Computed substitutions in a nanobody facing a thioredoxin domain-containing protein

The target is a thioredoxin domain-containing protein from Rikenellaceae, and the chain shown may be only one domain of it. Thioredoxin-like domains share a compact fold in which helices flank a central sheet. The binder is a nanobody of 112 residues, numbered here sequentially along the chain rather than by an antibody scheme. Structures and binding effects alike are computed by a model, not measured, so whether any of these designs truly binds is unknown.

Target sequence: MAILAIPLHAQRLVIGERVPDLNITQWLNGAPVSDGKAVMVEFYHSSNPKGAERLAQLDELAKSYGDRLAVIVVTREKDDAVISSLLGGNPSYRVGYDGDGSVFSAFSARYVPYSVIYDKRGRILWVGNPSSLSAADVADIIH

Starting binder sequence: EVQLVESGGGLVQAGGSLRLSCVASGITLNSDILAWYRQPPGNERDWVATIFRSLTFYADSVKGRFTVSRDNAKNTLYLQMNSLEPEDTATYYCWDVDRNIWGQGTLVTVSS

Modelled complex:
């Protein structure tokens, strides 16, 4: 798990509160279709040694629950190897580029993997390290 | 003035091919991320293909039939469309994703 430095007074995301605006304009494989759906935003960095396994899990979630869940992966990296890992399998999740780090900061992403799940009205349902989340857990969360 | 201009659309029979061009003027088309989108009649814009430097990615509905490429010497992004189907009927737009600049679109009509 990579640790990112942030200011001590940065706000934490709290379950039940409104999620920050997801201000991404640069979508690498198309913008997500999120209207009327729950959203899972996962923050990615190539330093995660289990990154490929996690991306495969996210692709499966996007395929299995696409009617109810938009799955978004956020990256700050533009290395060819990183982009190939994110997109090379033609995944069903959508990849957004956060080059200046403003989305990482707004979501308080201090480590990876880090995920935020929110409902169609923008209420935070879950936040944290998704390594222990199963597909069944995600399905229960977005009910 | 900075512009992207698509051309090469038209009427084609199912099974046919078209090559779309997107020519940039006022800028050098050197962005890392360039894309093609399409808007079918009465629908929203759908992603078609992305070229990231030398890497290419495609929507499932066009994979194996469409090829995105770039020619830096001609300041042009291309979309080669083969084995066209009536469902490919749309206005096709190029997009410089890094600069957030869209072209005006070129209409492709595929008849059965």
């Amino acid at each position: 798990m990579a640790i990112l430095a942030i200011p001590l007074h940065a706000q934490r995301l709290v379950i039940g509160e409104r999620v920050p605006d997801l201000n991404i304009t640069q979508w690498l494989n198309g913008a997500p279709v999120s209207d009327g759906k729950a959203v899972m935003v996962e923050f990615y960095h190539s330093s995660n040694p289990k990154g490929a396994e996690r991306l495969a899990q996210l692709d499966e979630l996007a395929k299995s629950y696409g009617d109810r869940l938009a799955v978004i992966v956020v990256t700050r990296e533009k290395d060819d190897a990183v982009i190939s890992s994110l997109l090379g399998g033609n995944p069903s999740y959508r990849v957004g580029y956060d080059g200046d780090g403003s989305v990482f900061s707004a979501f308080s992403a201090r480590y990876v993997p880090y995920s935020v799940i929110y409902d169609k009205r923008g209420r935070i349902l879950w936040v944290g390290n998704p390594s222990s989340l199963s597909a069944a857990d995600v399905a229960d969360i977005i009910h | 003035e900075v512009q992207l201009v698509e051309s090469g659309g038209g009427l084609v029979q199912a099974g046919g091919s078209l090559r779309l061009s997107c020519v940039a003027s006022g800028i050098t088309l050197n962005s890392d991320i360039l894309a093609w989108y399409r808007q079918p009649p009465g629908n929203e814009r759908d992603w078609v293909a992305t070229i990231f430097r030398s890497l290419t990615f495609y929507a499932d509905s066009v994979k194996g039939r469409f090829t995105v490429s770039r020619d830096n010497a001609k300041n042009t992004l291309y979309l080669q469309m083969n084995s066209l189907e009536p469902e490919d009927t749309a206005t096709y737009y190029c997009w410089d994703v890094d600069r957030n600049i869209w072209g005006q679109g070129t209409l492709v009509t595929v008849s059965s």

The site on the target combines three kinds of surface. A loop running from T25 to A31 offers polar side chains, exposed backbone and the hydrophobic residues W27 and L28. A helix contributes D80, I83, S84 and L87, with K78 just before it, and the strand residues R94 and Y97 and the loop residue N90 complete the site. In the starting model, binder residues D32 and I33 in CDR1 meet K78, and I33 also touches L28. In CDR2, T50 hydrogen-bonds to the backbone of L28, R53 bonds to the backbone of K78 and forms a salt bridge with D80, and F52, L55 and F57 cover I83, with F57 reaching L87. In CDR3, V97 and D98 meet Q26, and D98 also pairs with K78. The framework residues W47 and D60 contact N29 and G30, and N90, respectively. This binder is the first parent.

The first design carries F52→G + V97→S. In the parent, F52 of CDR2 lies against K78 and I83 of the target, while V97 of CDR3 rests on Q26. The pair is predicted to diminish binding strongly, and the parent is retained. Neither new residue is placed reliably, so no new contacts can be read. Glycine has no side chain to replace the phenylalanine surface, which may contribute, but the two effects cannot be separated.

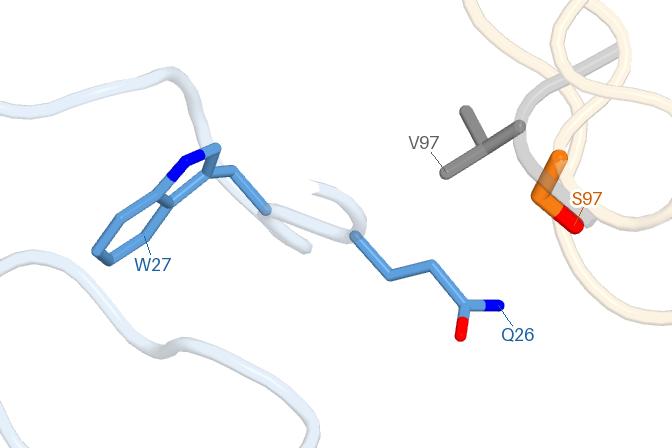
V97→S in binder CDR3, laid onto the earlier pose, near target residues Q26 and W27, with the old side chain gray, the new one orange and the target blue. Here and below, any dashes link polar atoms that lie close in one sampled model; the text goes by what most predictions agree on, which may be fewer bonds.

The next design combines F57→Y + Y58→G, neighbors in CDR2. F57 sits against the target's I83 and L87, whereas Y58 only grazes N90. Predicted affinity decreases, and the parent stays in place. The model is unsure of both new side chains. A plausible factor is the hydroxyl that tyrosine brings to a hydrophobic patch, although the loss of the Y58 side chain may matter too.

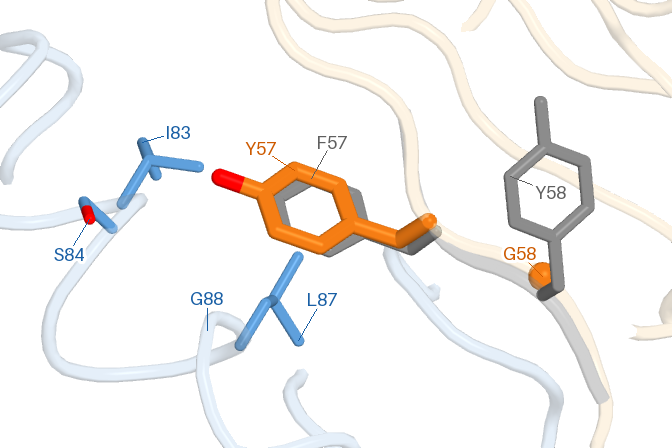
F57→Y and Y58→G in binder CDR2, with target residues I83, S84, L87 and G88.

V97→Q + N100→D changes two CDR3 positions. V97 touches Q26 of the target, and N100 has no steady partner there. This design is predicted to strengthen binding, and it becomes the parent with both substitutions. The Q97 side chain now hydrogen-bonds to the backbone of W27, and D100 lies against T25. Elsewhere, I33 gains contact with Q26, F52 with L28, and Y37 bonds to the backbone of A31, while D98 gives up its salt bridge with K78. Glutamine's polar side chain probably suits the exposed loop backbone better than valine does, but the share owed to D100 is unresolved.

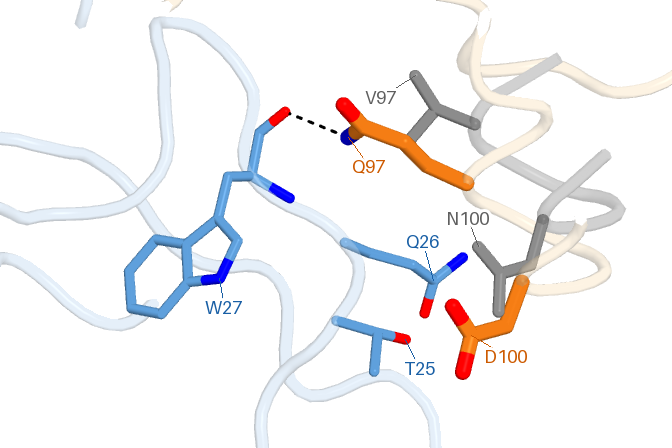
V97→Q and N100→D in binder CDR3, with target residues T25, Q26 and W27.

Q97→D then tests the newly introduced glutamine, whose side chain bonds to the backbone of W27. The substitution is predicted to weaken binding greatly, so Q97 remains. D97 has no dependable placement in the model. Aspartate is shorter than glutamine and negatively charged, and either difference could cost the bond to the loop.

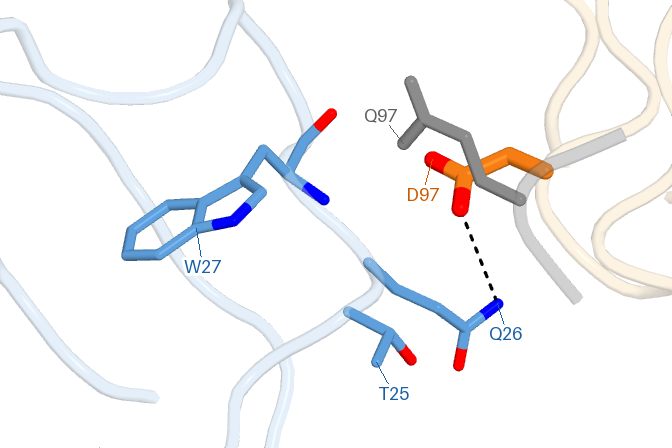
Q97→D in binder CDR3, with target residues T25, Q26 and W27.

S54→R + D98→L spans CDR2 and CDR3. S54 lies at the edge of the interface, making only marginal contact with D80, while D98 hydrogen-bonds to Q26 of the target. Binding is predicted to fall sharply, and the parent is unchanged. Neither replacement settles into a trustworthy position. Leucine cannot hydrogen-bond to Q26 through its side chain, a likely part of the loss, though the arginine may also contribute.

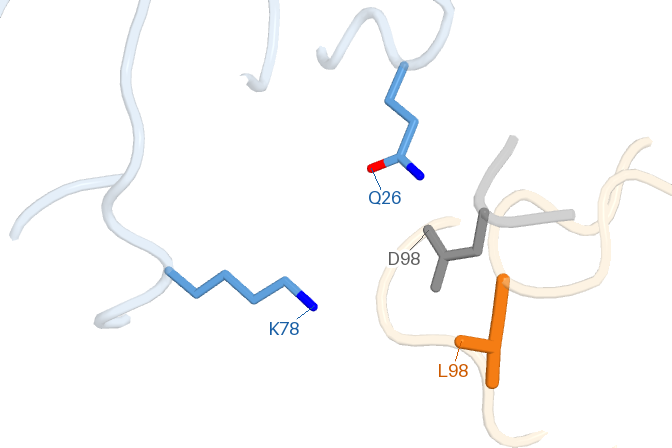
D98→L in binder CDR3, with target residues Q26 and K78.

F52→L is a single substitution in CDR2, where the parent's phenylalanine now covers L28, K78 and I83 of the target. Predicted affinity decreases by a large margin, and F52 is kept. The model does not place L52 with confidence. Because leucine is also hydrophobic, greasiness alone seems insufficient here; the smaller, nonaromatic side chain probably covers less of this surface.

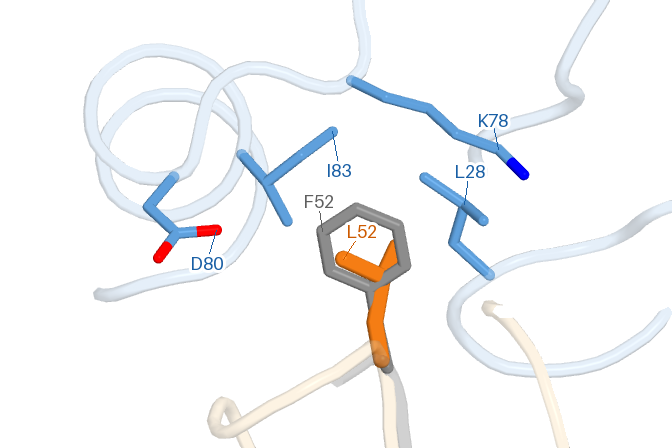
F52→L in binder CDR2, with target residues L28, K78, D80 and I83.

L55→T + Y58→N alters two more CDR2 positions. L55 packs against the target's D80 and I83, and Y58 remains a peripheral neighbor of N90. The design is predicted to weaken binding severely, leaving the parent as it was. T55 finds no lasting partner, N58 is as marginal as Y58 was, and the whole pose shifts. Y37 loses its bond to the backbone of A31, T50 its packing on L28, and W95 its contact with T25. Threonine is smaller and more polar than leucine, which may loosen the hold on I83, but the paired change leaves this uncertain.

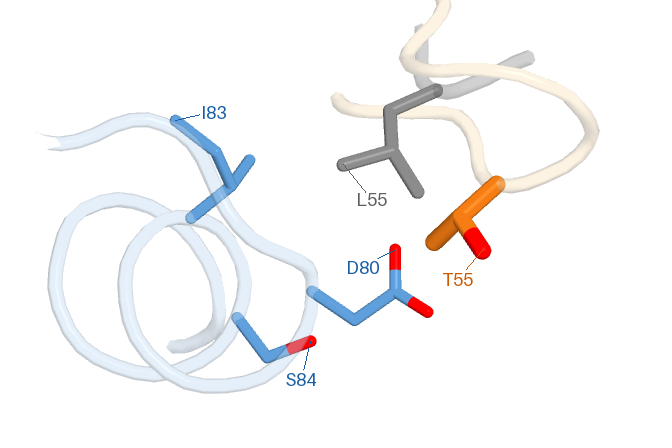
L55→T in binder CDR2, with target residues D80, I83 and S84.

F52→P + S54→V returns to the CDR2 tip. F52 still spans L28, K78 and I83 of the target, and S54 still sits loosely by D80. Together the substitutions are predicted to diminish binding strongly, so neither is adopted. No reliable contacts emerge for P52 or V54. Proline is smaller than phenylalanine and restrains the backbone, so it may be a poor substitute, though valine's part is unknown.

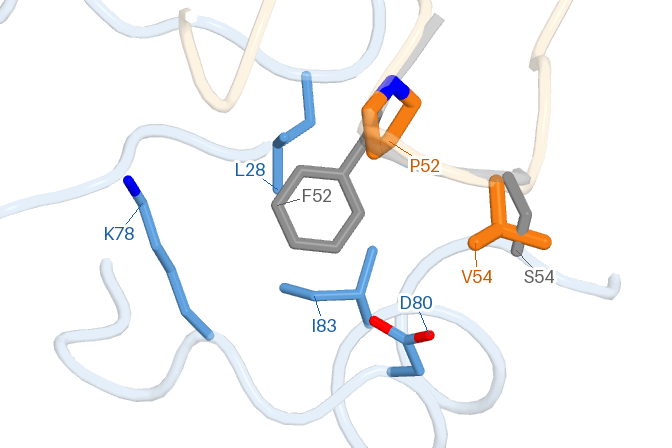
F52→P and S54→V in binder CDR2, laid onto the earlier pose, with target residues L28, K78, D80 and I83.

F57→Y now appears alone. In the parent, F57 packs on I83 and L87 of the target helix. The single substitution is predicted to weaken binding substantially, and phenylalanine stays. The model offers no secure placement for Y57. Since the two residues differ only by a hydroxyl, the added polarity or bulk is the probable problem beside these aliphatic side chains.

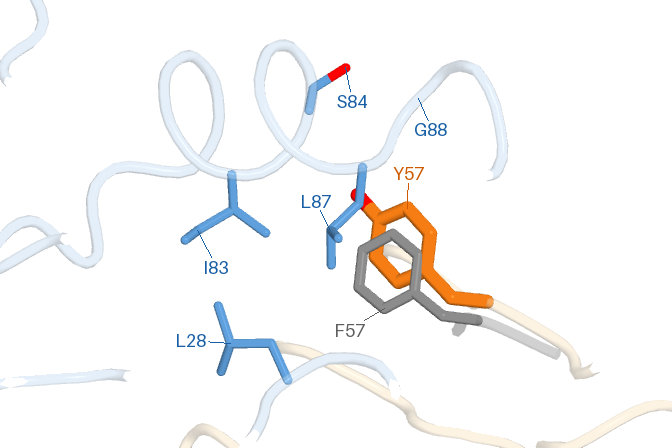
F57→Y in binder CDR2, with target residues L28, I83, S84, L87 and G88.

D98→E lengthens an acidic side chain in CDR3 while keeping its charge. D98 hydrogen-bonds to Q26 of the target. Predicted affinity decreases, and D98 is retained. E98 instead forms a salt bridge with K78. The exchange suggests that attraction to the lysine does not compensate for losing the bond to Q26.

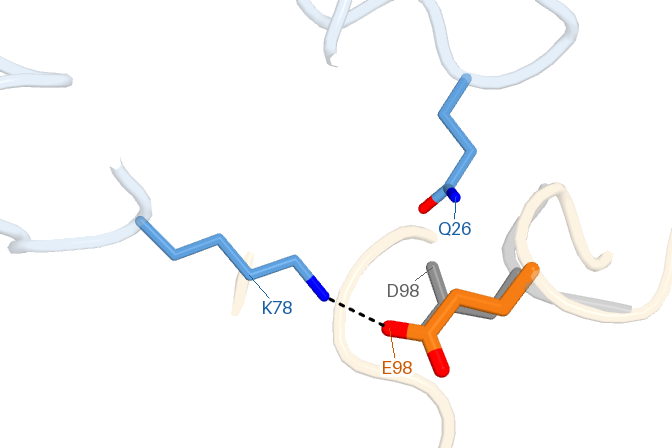
D98→E in binder CDR3, with target residues Q26 and K78.

D98→T, at the same position, removes the charge. The residue being replaced is again the aspartate bonded to Q26. This design is predicted to boost binding and becomes the parent. T98 keeps a hydrogen bond to Q26, I33 gains contact with Y97, S54 bonds to D80, and the Q97 side chain bonds to the backbone of T25; D32 loses its salt bridge with K78. The retained Q26 bond cannot itself explain the gain, so the added contacts nearby are a more likely source.

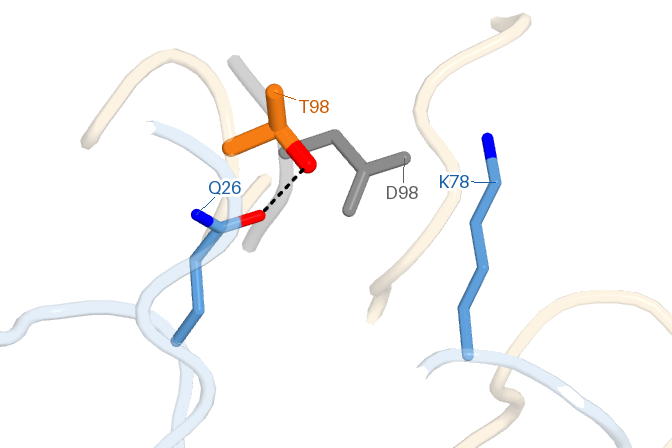
D98→T in binder CDR3, with target residues Q26 and K78.

F57→L tests a nonaromatic hydrophobic residue in CDR2. The parent's F57 covers the target's I83 and L87. The substitution is predicted to diminish binding, and F57 remains. L57 keeps L87 and touches L28, but it no longer packs on I83. Leucine's smaller surface and lack of an aromatic ring may explain the poorer fit.

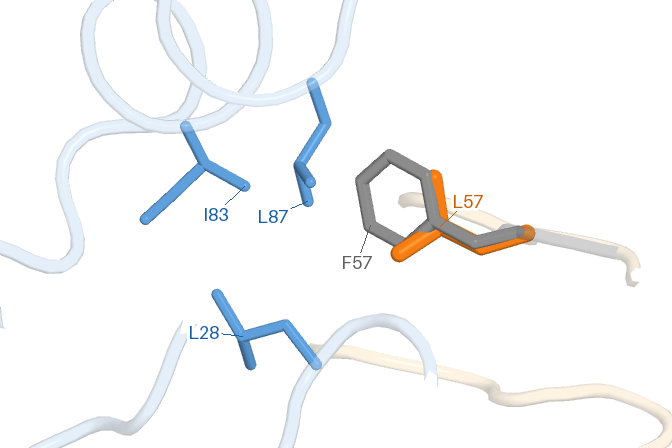
F57→L in binder CDR2, with target residues L28, I83 and L87.

T50→Y + W95→T exchanges a small residue for a large one in CDR2 and does the reverse in CDR3. The T50 side chain hydrogen-bonds to the backbone of L28 and also packs on that residue, while W95 lies against T25 and W27 of the target. Binding is predicted to drop markedly, and the parent holds. Both new residues lack a believable pose. Tyrosine may be too bulky where threonine fits, and threonine offers far less surface than tryptophan, but the design cannot show which change matters more.

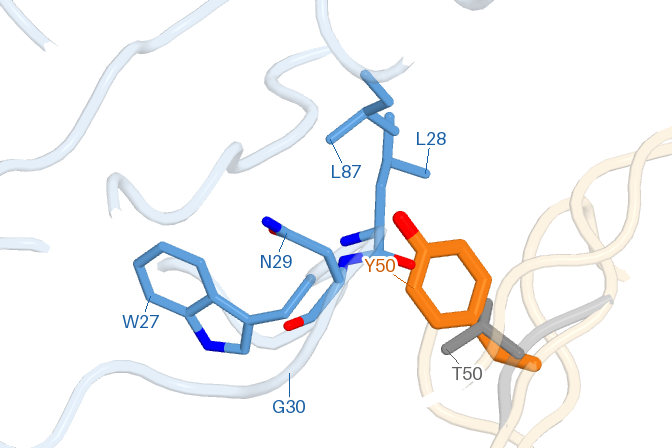
T50→Y in binder CDR2, laid onto the earlier pose, with target residues W27, L28, N29, G30 and L87.

T98→N replaces one small, uncharged polar residue with another. T98 in the parent hydrogen-bonds to Q26 of the target. Predicted affinity decreases greatly, so T98 stays. N98 is left with only a glancing contact to Q26. D32 regains its salt bridge with K78, but S54 loses its bond to D80, W95 its packing on T25, and Q97 its backbone bond to T25. Polarity alone evidently does not satisfy this position in the model; the lost contacts around it are the likelier cost.

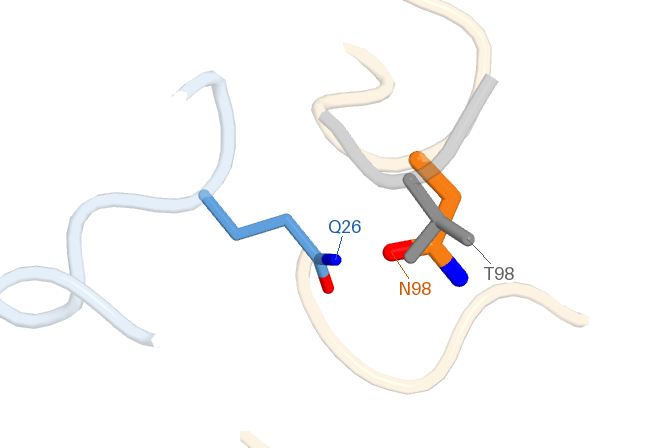
T98→N in binder CDR3, with target residue Q26.

L55→R places a long, positively charged side chain in CDR2, where L55 packs on D80 and I83 of the target. It is predicted to weaken binding severely, and L55 is kept. R55 has no pose the model supports. Arginine could in principle attract D80, but its charge is poorly suited to I83, and that mismatch may dominate.

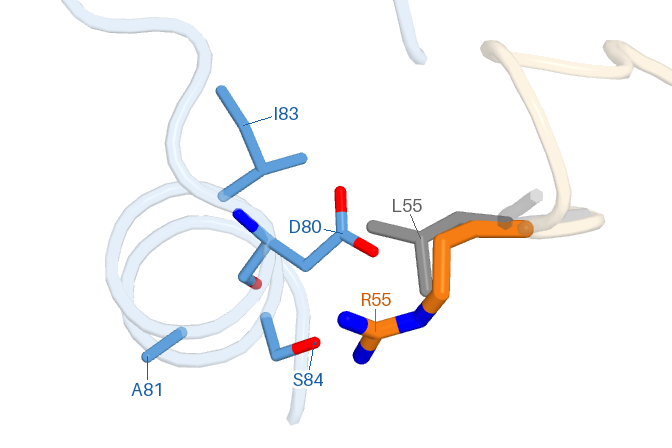
L55→R in binder CDR2, laid onto the earlier pose, with target residues D80, A81, I83 and S84.

F52→W enlarges the aromatic side chain in CDR2 that rests on L28, K78 and I83 of the target. The substitution is predicted to strengthen binding greatly, and W52 enters the parent. Tryptophan retains all three contacts and adds Y97. This comes despite the loss of S54's bond to D80 and of the Q97 side chain's bond to the backbone of T25. The larger aromatic surface is the probable reason for the improvement.

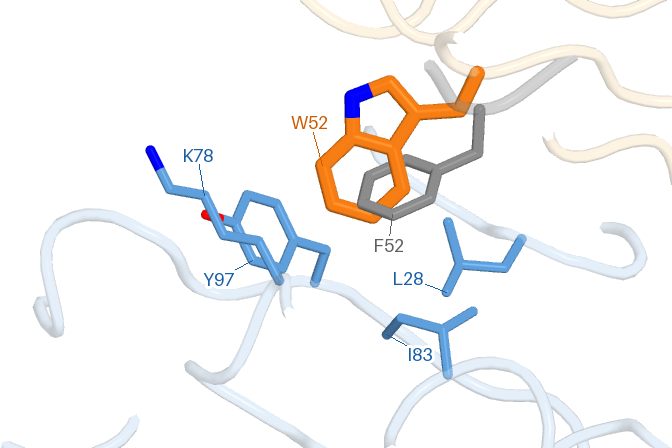
F52→W in binder CDR2, with target residues L28, K78, I83 and Y97.

Y58→F removes a hydroxyl from a CDR2 residue that only skirts N90 of the target. Predicted affinity is essentially unchanged, and Y58 stays in the parent. F58 is just as peripheral. With so little contact before or after, the hydroxyl appears to contribute almost nothing here.

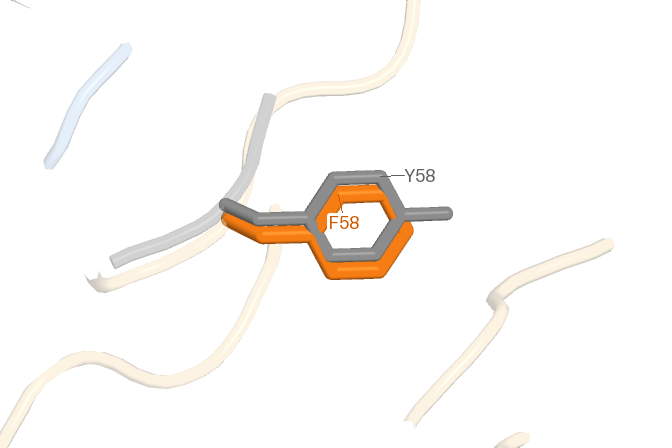
Y58→F in binder CDR2, where no target residue is close enough to be drawn.

The best design overall is therefore the parent carrying F52→W, V97→Q, D98→T and N100→D, and its binding is predicted to be far stronger than that of the starting binder.

Best binder sequence: EVQLVESGGGLVQAGGSLRLSCVASGITLNSDILAWYRQPPGNERDWVATIWRSLTFYADSVKGRFTVSRDNAKNTLYLQMNSLEPEDTATYYCWDQTRDIWGQGTLVTVSS

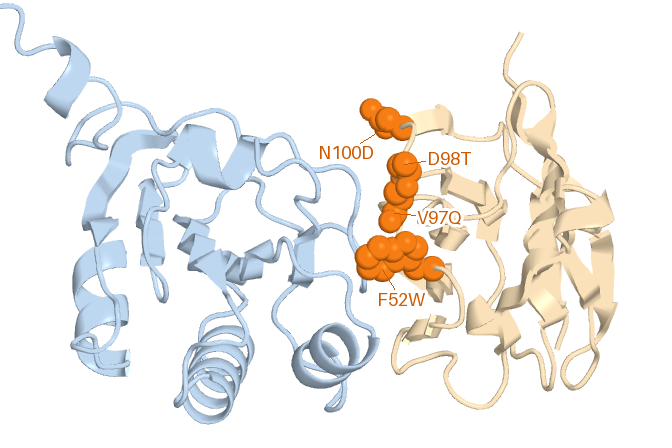
The whole complex, with the target in pale blue, the binder in pale orange and the side chains that differ from the start shown as orange spheres.

The predictions favor a binder that covers the target's hydrophobic patch with CDR2 and meets the T25–W27 loop with CDR3. Position 52 favors a large aromatic side chain: tryptophan outperforms phenylalanine across L28, K78, I83 and Y97, while leucine alone is much poorer, and glycine and proline fail in paired designs. Position 57 favors phenylalanine against I83 and L87; tyrosine and leucine each lower predicted binding. Position 55 favors leucine beside I83, since arginine is strongly unfavorable and threonine fares badly in a pair.

In CDR3, position 97 favors glutamine, whose side chain reaches the backbone of W27; aspartate is a poor replacement, though glutamine's advantage over valine was seen only together with N100→D. Position 98 favors threonine bonded to Q26. Glutamate and asparagine are worse there, and leucine also fails, but only alongside another change. Neither a charge aimed at K78 nor polarity by itself is enough.

T50 and W95 are best left intact as a precaution, because their replacements were tested only together. R53 pairs with D80 and bonds to the backbone of K78, and D60 bonds to N90; these contacts are worth preserving, although no substitution tests them. Position 58 tolerates phenylalanine but offers little to gain. Overall, the predictions advise against shrinking the central aromatic residue, putting polar or charged groups against I83 and L87, or trading the Q26 contact for a salt bridge with K78.